# A nanobody against a Cro/C1-type helix-turn-helix domain

Our target was a Cro/C1-type HTH DNA-binding domain-containing protein from Eubacteriales: MKAYEVIKKYIDDNGIKYSHVADSIGMPRELLRRSLEGTRALKADEFIKICTVLSLDLDKFDQEQEKASA

We began with this nanobody: QVQLVESGGGLVQAGGSLRLSCAASGRTSNIKITGWFRQAPGKERDIVAAISSDRPSTYYADSVKGRFTISRDNAKNTVYLQMNSLKPEDTAVYYCNAVYREEGEPRYIDSWGQGTQVTVSS

Predicted starting complex, target first:
């Protein structure tokens, strides 16, 4: 799975609001939505901040996602 | 606030090694993730590796897996990037980034270092 797909699945599975994530990192909500839908490339600095907000283990992207592109 | 200073860059032949250091100062206990990024001329800044401050959790870009190792020394507030088997395509300015939240602030922010040049000649 690509990095944005791992993030999207986690958010959806845990009932987290996209708006909460976007607001927590100062990212425009529409840009986050487009990135999680795969219509906008998620930037590398955004990826790291999102992982921080969600408290995601970074190795979750190493084990099952071989193309974590930013 | 957190301030970051990179060091350890330089010119090295292909196949060589370098170790980058990212020294943090200020309210370093607030840092949650520290990362190394790089930017080659004409390209966007890309992630290279990242490490969690409080867990043994790391990330590596596919292009550097098996060659680069990120580590931290909490006593020195320093994160390292050991770069082995360097290739010309690793040539870039390398930046350190730390993600944190100031006390009482609702949002996570980041700080960037000024960057250190790594040049790998063939």
């Amino acid at each position: 799975m690509k990095a944005y797909e791992v993030i999207k699945k986690y958010i959806d599975d845990n009932g987290i609001k996209y708006s909460h994530v976007a607001d927590s990192i100062g990212m425009p909500r529409e840009l986050l939505r487009r990135s999680l839908e795969g219509t906008r490339a998620l930037k590398a600095d955004e990826f790291i901040k999102i992982c921080t907000v969600l408290s995601l283990d970074l190795d979750k992207f190493d084990q099952e996602q071989e193309k974590a592109s930013a | 606030q957190v301030q970051l200073v990179e060091s350890g860059g330089g010119l090295v032949q292909a196949g060589g090694s370098l170790r980058l250091s990212c020294a943090a100062s200020g309210r370093t206990s607030n840092i949650k993730i520290t990362g190394w990024f790089r930017q080659a001329p004409g390209k966007e800044r890309d992630i290279v590796a990242a490490i969690s401050s409080d867990r043994p959790s790391t990330y590596y870009a596919d292009s550097v897996k098996g060659r680069f190792t990120i580590s931290r020394d909490n006593a020195k507030n320093t994160v390292y990037l050991q770069m082995n088997s360097l290739k010309p395509e690793d040539t870039a300015v390398y930046y350190c980034n730390a993600v944190y939240r100031e006390e009482g602030e609702p949002r996570y922010i980041d700080s960037w270092g000024q960057g250190t040049q790594v040049t790998v000649s063939s």

The site was largely helical, with the target's Phe47, Ile48, Thr52 and Leu58 offering nonpolar surface, flanked by its charged Asp45, Lys49 and Asp57. Every structure and every shift in binding here came from computation, not experiment. Numbering runs sequentially along each chain, and "the parent" means the best design at that point.

## Around the nonpolar patch

We started with Ser57Ala + Asp110Ile. In CDR2, Ser57 hydrogen-bonded to the backbone of target Leu58; in CDR3, Asp110 formed a salt bridge with target Lys49, close to the like-charged target Asp45. Predicted affinity declined sharply, and the model could not place the binder reliably. Losing two polar interactions together may explain it.

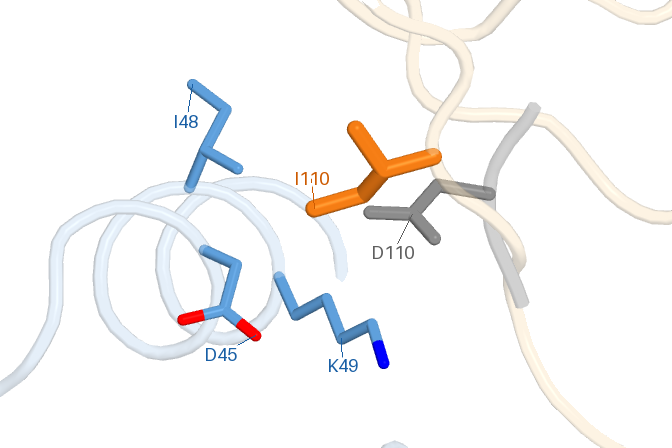
Asp110Ile, with the old side chain gray, the new one orange, and target Asp45, Ile48 and Lys49 blue. The close-ups each come from a single predicted structure, whose polar contacts are dashed; the text follows the consensus of the predictions, so the two can differ.

Next came Thr58Ile + Tyr108Lys. Thr58 only grazed the target, while Tyr108 lay against target Thr52 and Val53 and shared a backbone hydrogen bond with target Ser24. The computed verdict was a badly impaired binder, its position uncertain. Lysine may be a poor substitute for a ring on that surface.

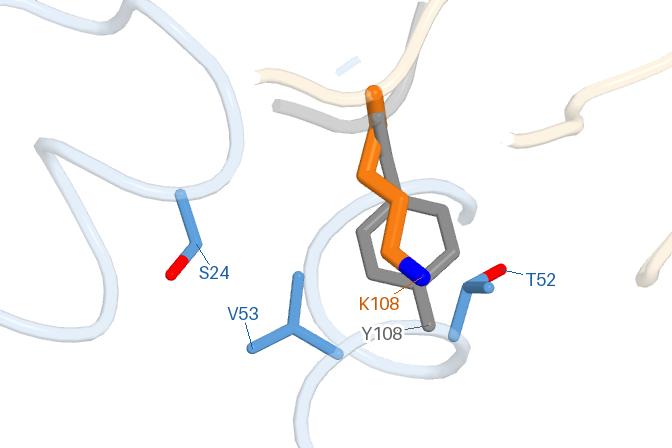
Tyr108Lys, overlaid on the parent's pose, with target Ser24, Thr52 and Val53.

Lys32Glu + Ala50Asp changed a CDR1 residue resting on target Thr52 and a CDR2 residue brushing target Ile48 and Leu58. The modelled complex appeared far less stable than the parent's, with no dependable arrangement. Burying a carboxylate beside nonpolar groups could be costly.

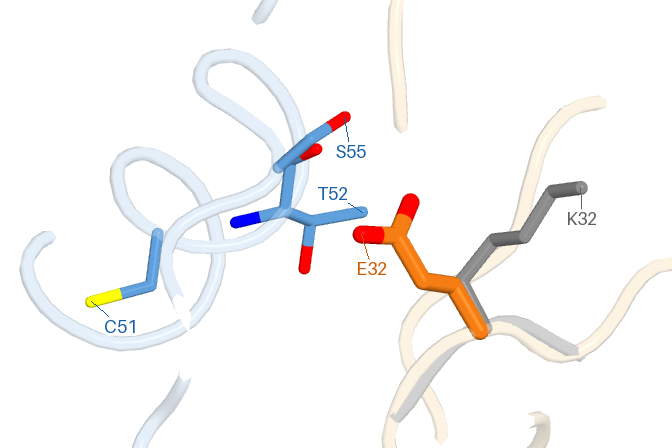
Lys32Glu, overlaid on the parent's pose, with target Cys51, Thr52 and Ser55.

In Ile33Gly + Arg107His, the isoleucine had contacted target Ile48, Thr52 and Leu58, and the arginine target Ser24 and Gly26. Expected affinity decreased steeply, and the docking was unresolved. Glycine may have both emptied a contact and loosened CDR1.

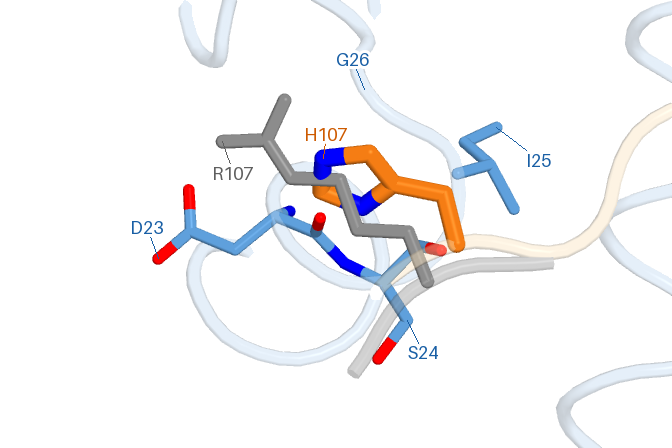
Arg107His beside target Asp23, Ser24, Ile25 and Gly26.

Arg55Asn + Asp110Tyr replaced the binder's halves of the salt bridges to target Asp57 and Lys49. Predicted binding trailed the parent's by a wide margin. Without a trustworthy structure, we could only suspect the lost charge pairs or tyrosine's bulk.

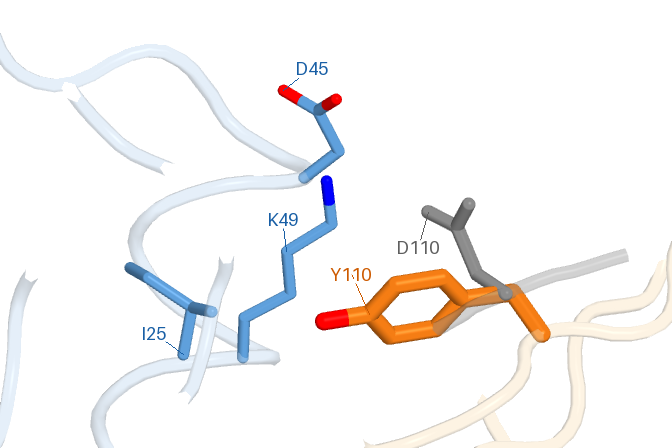
Asp110Tyr near target Ile25, Asp45 and Lys49.

Ile33Phe + Tyr59Asp altered the isoleucine on the nonpolar patch and a tyrosine lying against target Phe47 and Phe61. Computed affinity fell heavily, and no clear binding mode emerged. Aspartate would plausibly be a poor partner for two phenyl rings.

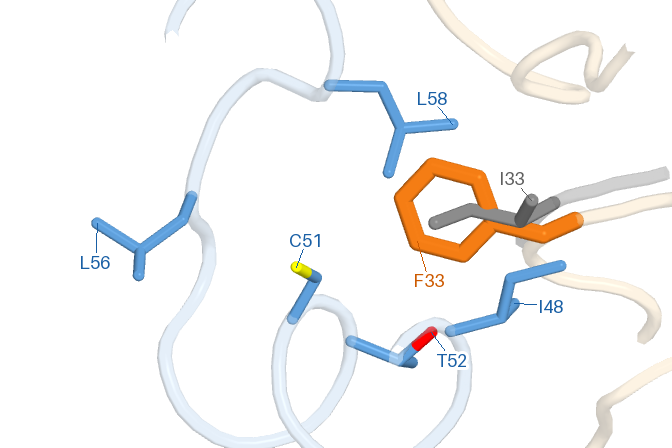
Ile33Phe among target Ile48, Cys51, Thr52, Leu56 and Leu58.

Ile51Leu + Ser57Ile changed two neighbors of target Leu58, the first hardly in contact and the second hydrogen-bonded to its backbone. The prediction was an impaired binder, again without a secure placement. Isoleucine has no hydroxyl to offer, which may have mattered.

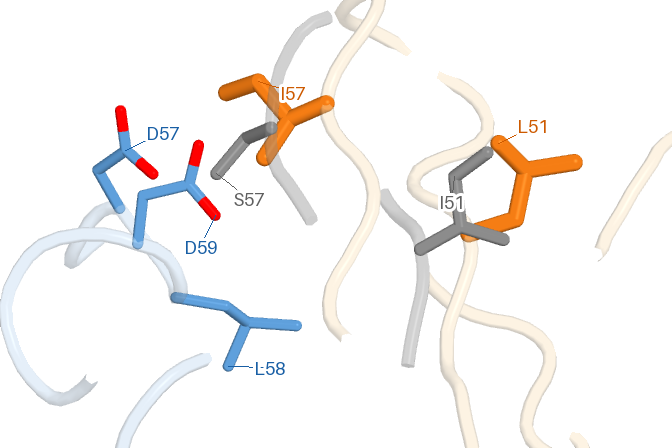
Ser57Ile + Ile51Leu beside target Asp57, Leu58 and Asp59.

## CDR1 and CDR3 along the helices

Lys32Pro + Arg107Leu replaced the lysine on target Thr52 and the arginine over target Ser24 and Gly26. The modelled complex appeared more stable, and this variant became the parent. Pro32 still touched target Thr52 and Leu107 met target Ile25, although Ile33 left target Ile48. Leucine may suit that edge, but proline could also have contributed.

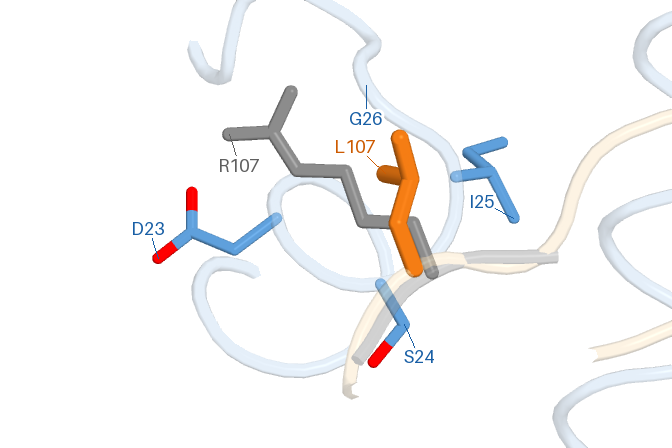
Arg107Leu beside target Asp23, Ser24, Ile25 and Gly26.

Leu107Pro + Asp110Met then changed that leucine on target Ile25 and the aspartate paired with target Lys49. Predicted affinity decreased. Pro107 kept the contact, and Met110 lay against target Asp45 and Lys49. A nonpolar chain between two charges may be unfavorable, even with the new contacts that appeared elsewhere.

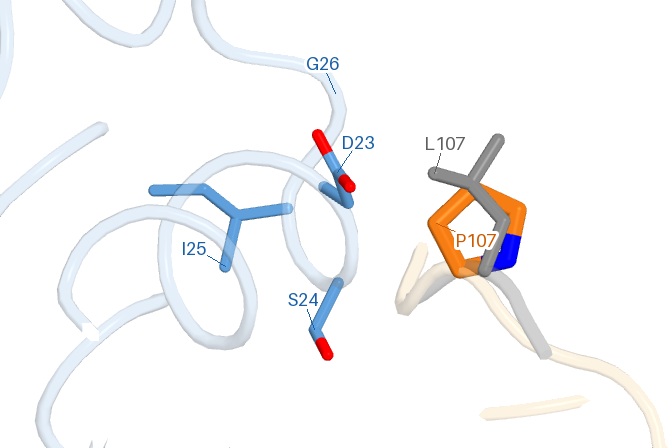
Leu107Pro beside target Asp23, Ser24, Ile25 and Gly26.

We turned to Ile33Tyr + Tyr59Met. In this parent, Ile33 touched target Cys51, Thr52 and Leu58, and Tyr59 touched target Phe47, Leu58 and Phe61. Computed binding trailed the parent's. Tyr33 kept those neighbors and added a hydrogen bond to the backbone of target Leu56, but Met59 lost target Phe61. The missing ring at 59 may have outweighed the gain.

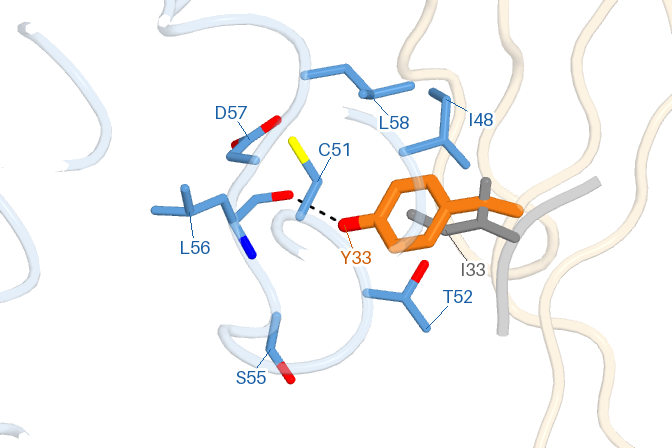
Ile33Tyr among target residues including Cys51, Thr52, Leu56 and Leu58.

Ile33Thr + Tyr108Ser shrank two side chains that flanked target Thr52. Expected affinity declined. Thr33 hydrogen-bonded to that threonine but lost target Cys51 and Leu58, while Ser108 retained only the backbone bond to target Ser24. Hydrogen bonding apparently did not make up for the lost packing.

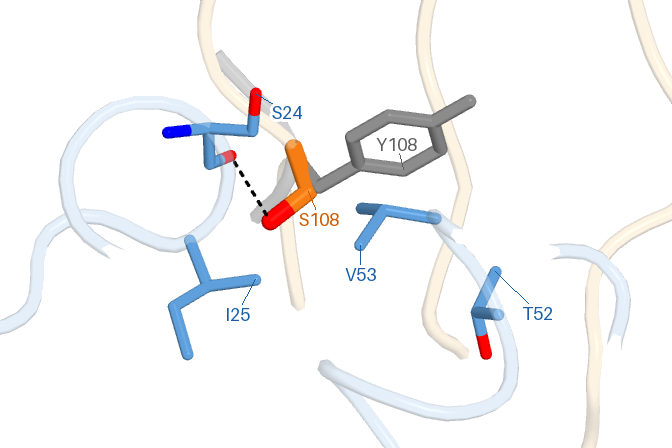
Tyr108Ser with target Ser24, Ile25, Thr52 and Val53.

Val99Lys + Leu107Thr altered CDR3 where it met target Lys49 and Thr52, and target Ile25, respectively. The predicted verdict was a severely impaired binder that could not be positioned with confidence. Repulsion between Lys99 and target Lys49 was one possible cause.

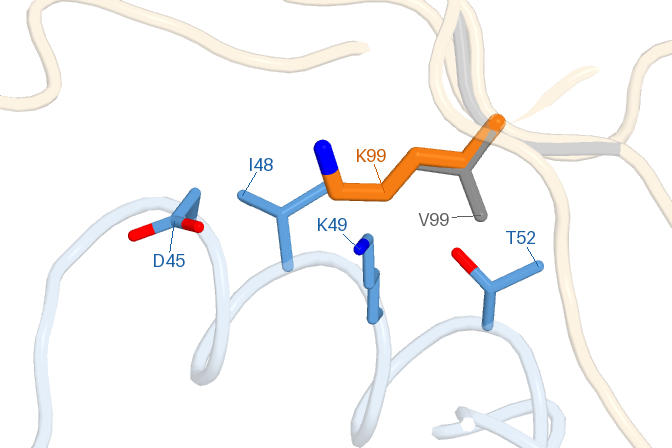
Val99Lys, overlaid on the parent's pose, with target Asp45, Ile48, Lys49 and Thr52.

Tyr59Asn + Tyr108His replaced the tyrosines on the target's phenylalanines and on its Thr52 and Val53. The modelled complex appeared much less stable, and its geometry was uncertain. Smaller, more polar side chains would probably cover both surfaces less well.

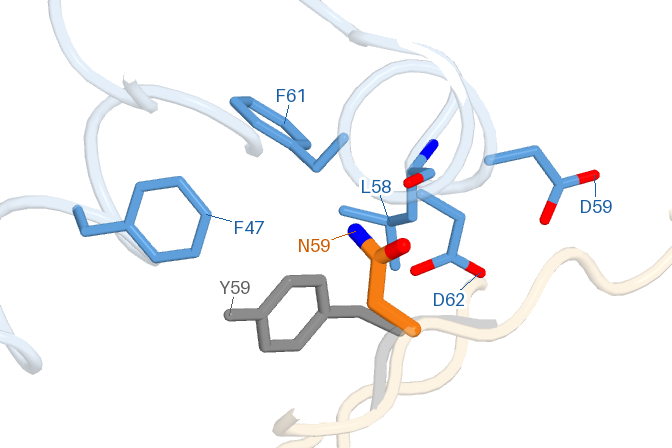
Tyr59Asn, overlaid on the parent's pose, with target residues including Phe47, Leu58 and Phe61.

Ile33Leu + Asn97Trp combined an isomer swap over target Cys51, Thr52 and Leu58 with enlargement of a residue just reaching target Ile48. Computed affinity decreased greatly, leaving no credible pose. There may have been no room for tryptophan.

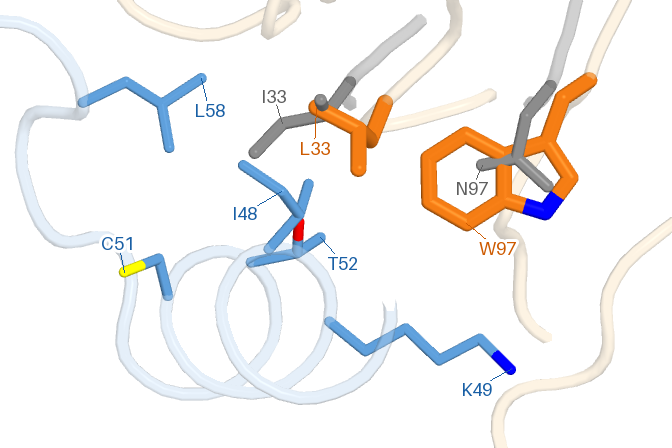
Ile33Leu + Asn97Trp with target Ile48, Lys49, Cys51, Thr52 and Leu58.

## The charged rim and the surroundings of target Thr52

Pro32Lys + Asp110Gln restored the lysine at target Thr52 and neutralized the partner of target Lys49. Predicted binding fell short of the parent's. Lys32 touched target Thr52, and Gln110 hydrogen-bonded to the backbone of target Asp45 while resting on target Lys49. The salt bridge was gone, as was framework Ile47's contact with target Ile48, and the new contacts apparently did not compensate.

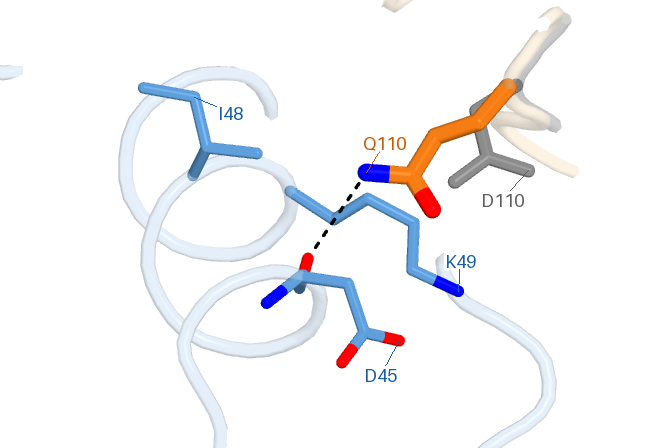
Asp110Gln near target Asp45, Ile48 and Lys49.

Ser52Tyr + Asp110Ser enlarged a CDR2 serine that scarcely reached target Leu58 and shortened the aspartate between target Asp45 and Lys49. Predicted affinity improved, and both substitutions were carried forward. Tyr52 hydrogen-bonded to the backbones of target Cys51 and Leu56 and lay against target Leu56 and Leu58, while Ile33 shifted to target Ile48. Ser110 hydrogen-bonded to target Asp45. Filling unused space and relieving repulsion could each have helped; either way, the salt bridge proved dispensable here.

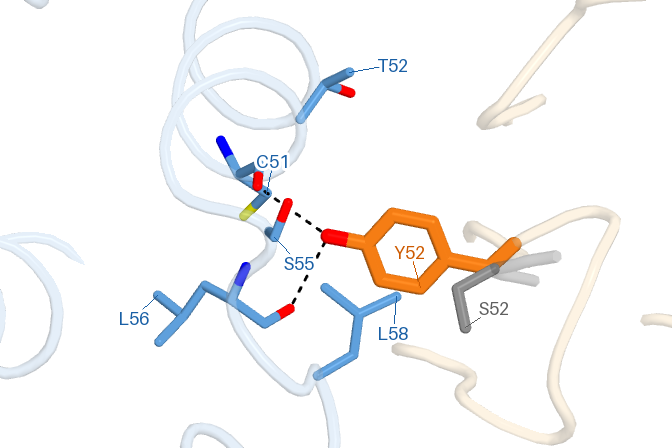
Ser52Tyr among target Cys51, Thr52, Ser55, Leu56 and Leu58.

Val99Asn + Leu107Arg replaced a valine now touching target Ile48, Lys49 and Thr52, and the leucine on target Ile25. The computed verdict was a greatly impaired binder. Asn99 lost target Ile48, while Arg107 hydrogen-bonded to the backbone of target Asp23. Across the interface, Tyr52 and Ser57 lost their bonds to the backbones of target Cys51 and Leu58, suggesting that the whole binder had shifted.

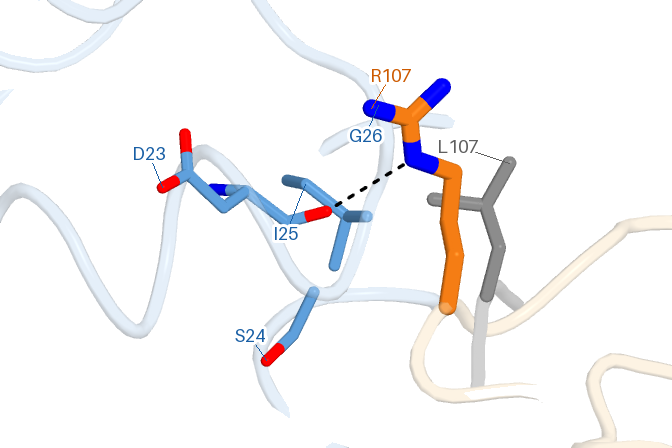
Leu107Arg beside target Asp23, Ser24, Ile25 and Gly26.

Pro32Lys + Val99Asn paired the same valine substitution with a change to the proline on target Thr52. The modelled complex appeared more stable, giving us a new parent. Lys32 hydrogen-bonded to target Ser55 and the backbone of target Thr52, Asn99 touched target Ile48 and Thr52, and Ile33 regained target Cys51 and Thr52. Both substitutions had appeared in losing variants, so context evidently mattered, and Arg107 became the likelier culprit in the preceding one.

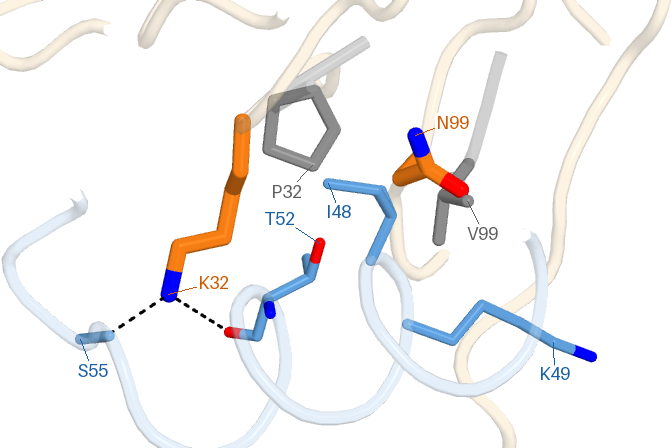
Val99Asn + Pro32Lys with target Ile48, Lys49, Thr52 and Ser55.

Ser57Trp + Leu107Asn changed a serine now hydrogen-bonded to target Asp57 and the backbone of target Leu58, and a leucine now resting on target Ser24. Expected affinity decreased drastically, and the model found no convincing placement. Tryptophan may have crowded a close polar contact.

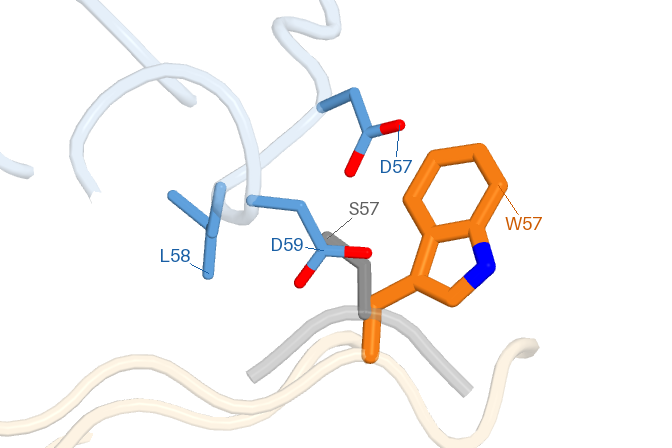
Ser57Trp, overlaid on the parent's pose, with target Asp57, Leu58 and Asp59.

## What the target wants

The best design differed from the start by Ser52Tyr + Val99Asn + Arg107Leu + Asp110Ser, with Lys32 restored. It was predicted to bind far better, through a confidently modelled interface: QVQLVESGGGLVQAGGSLRLSCAASGRTSNIKITGWFRQAPGKERDIVAAIYSDRPSTYYADSVKGRFTISRDNAKNTVYLQMNSLKPEDTAVYYCNANYREEGEPLYISSWGQGTQVTVSS

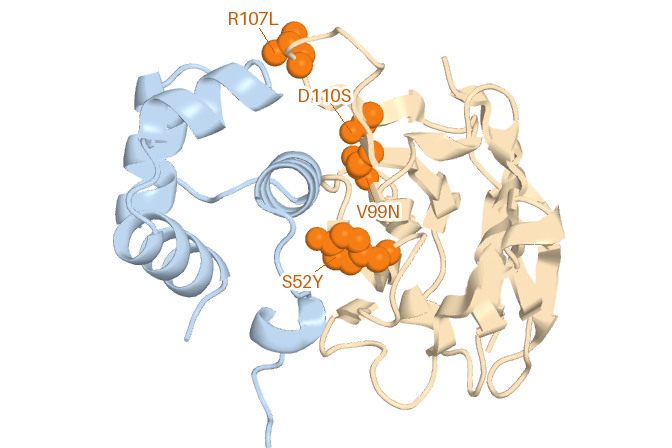
The final complex, with the target pale blue, the binder pale orange, and side chains that differ from the start as orange spheres.

Substitutions always came in pairs, so each position's role remains an inference. The predictions favored covering the target's nonpolar face with the binder's Ile33, framework Phe37 and Ile47, and three tyrosines: Tyr59 on target Phe47 and Phe61, Tyr108 on target Thr52 and Val53, and Tyr52 on target Leu56 and Leu58, where it also hydrogen-bonded to backbone.

Around that core, they favored a small hydrogen-bonding serine at binder position 57, leucine at 107, and Lys32 together with a compact, neutral Asn99. At 110 they favored a small polar residue, although Ser110 made no notable contact in the final model.

Variants fared worse in the predictions when they replaced Ile33, Ser57, Tyr59 or Tyr108, put an acid at 50 or 59 against nonpolar surface, placed lysine at 99 beside target Lys49, or put large or nonpolar side chains at 110.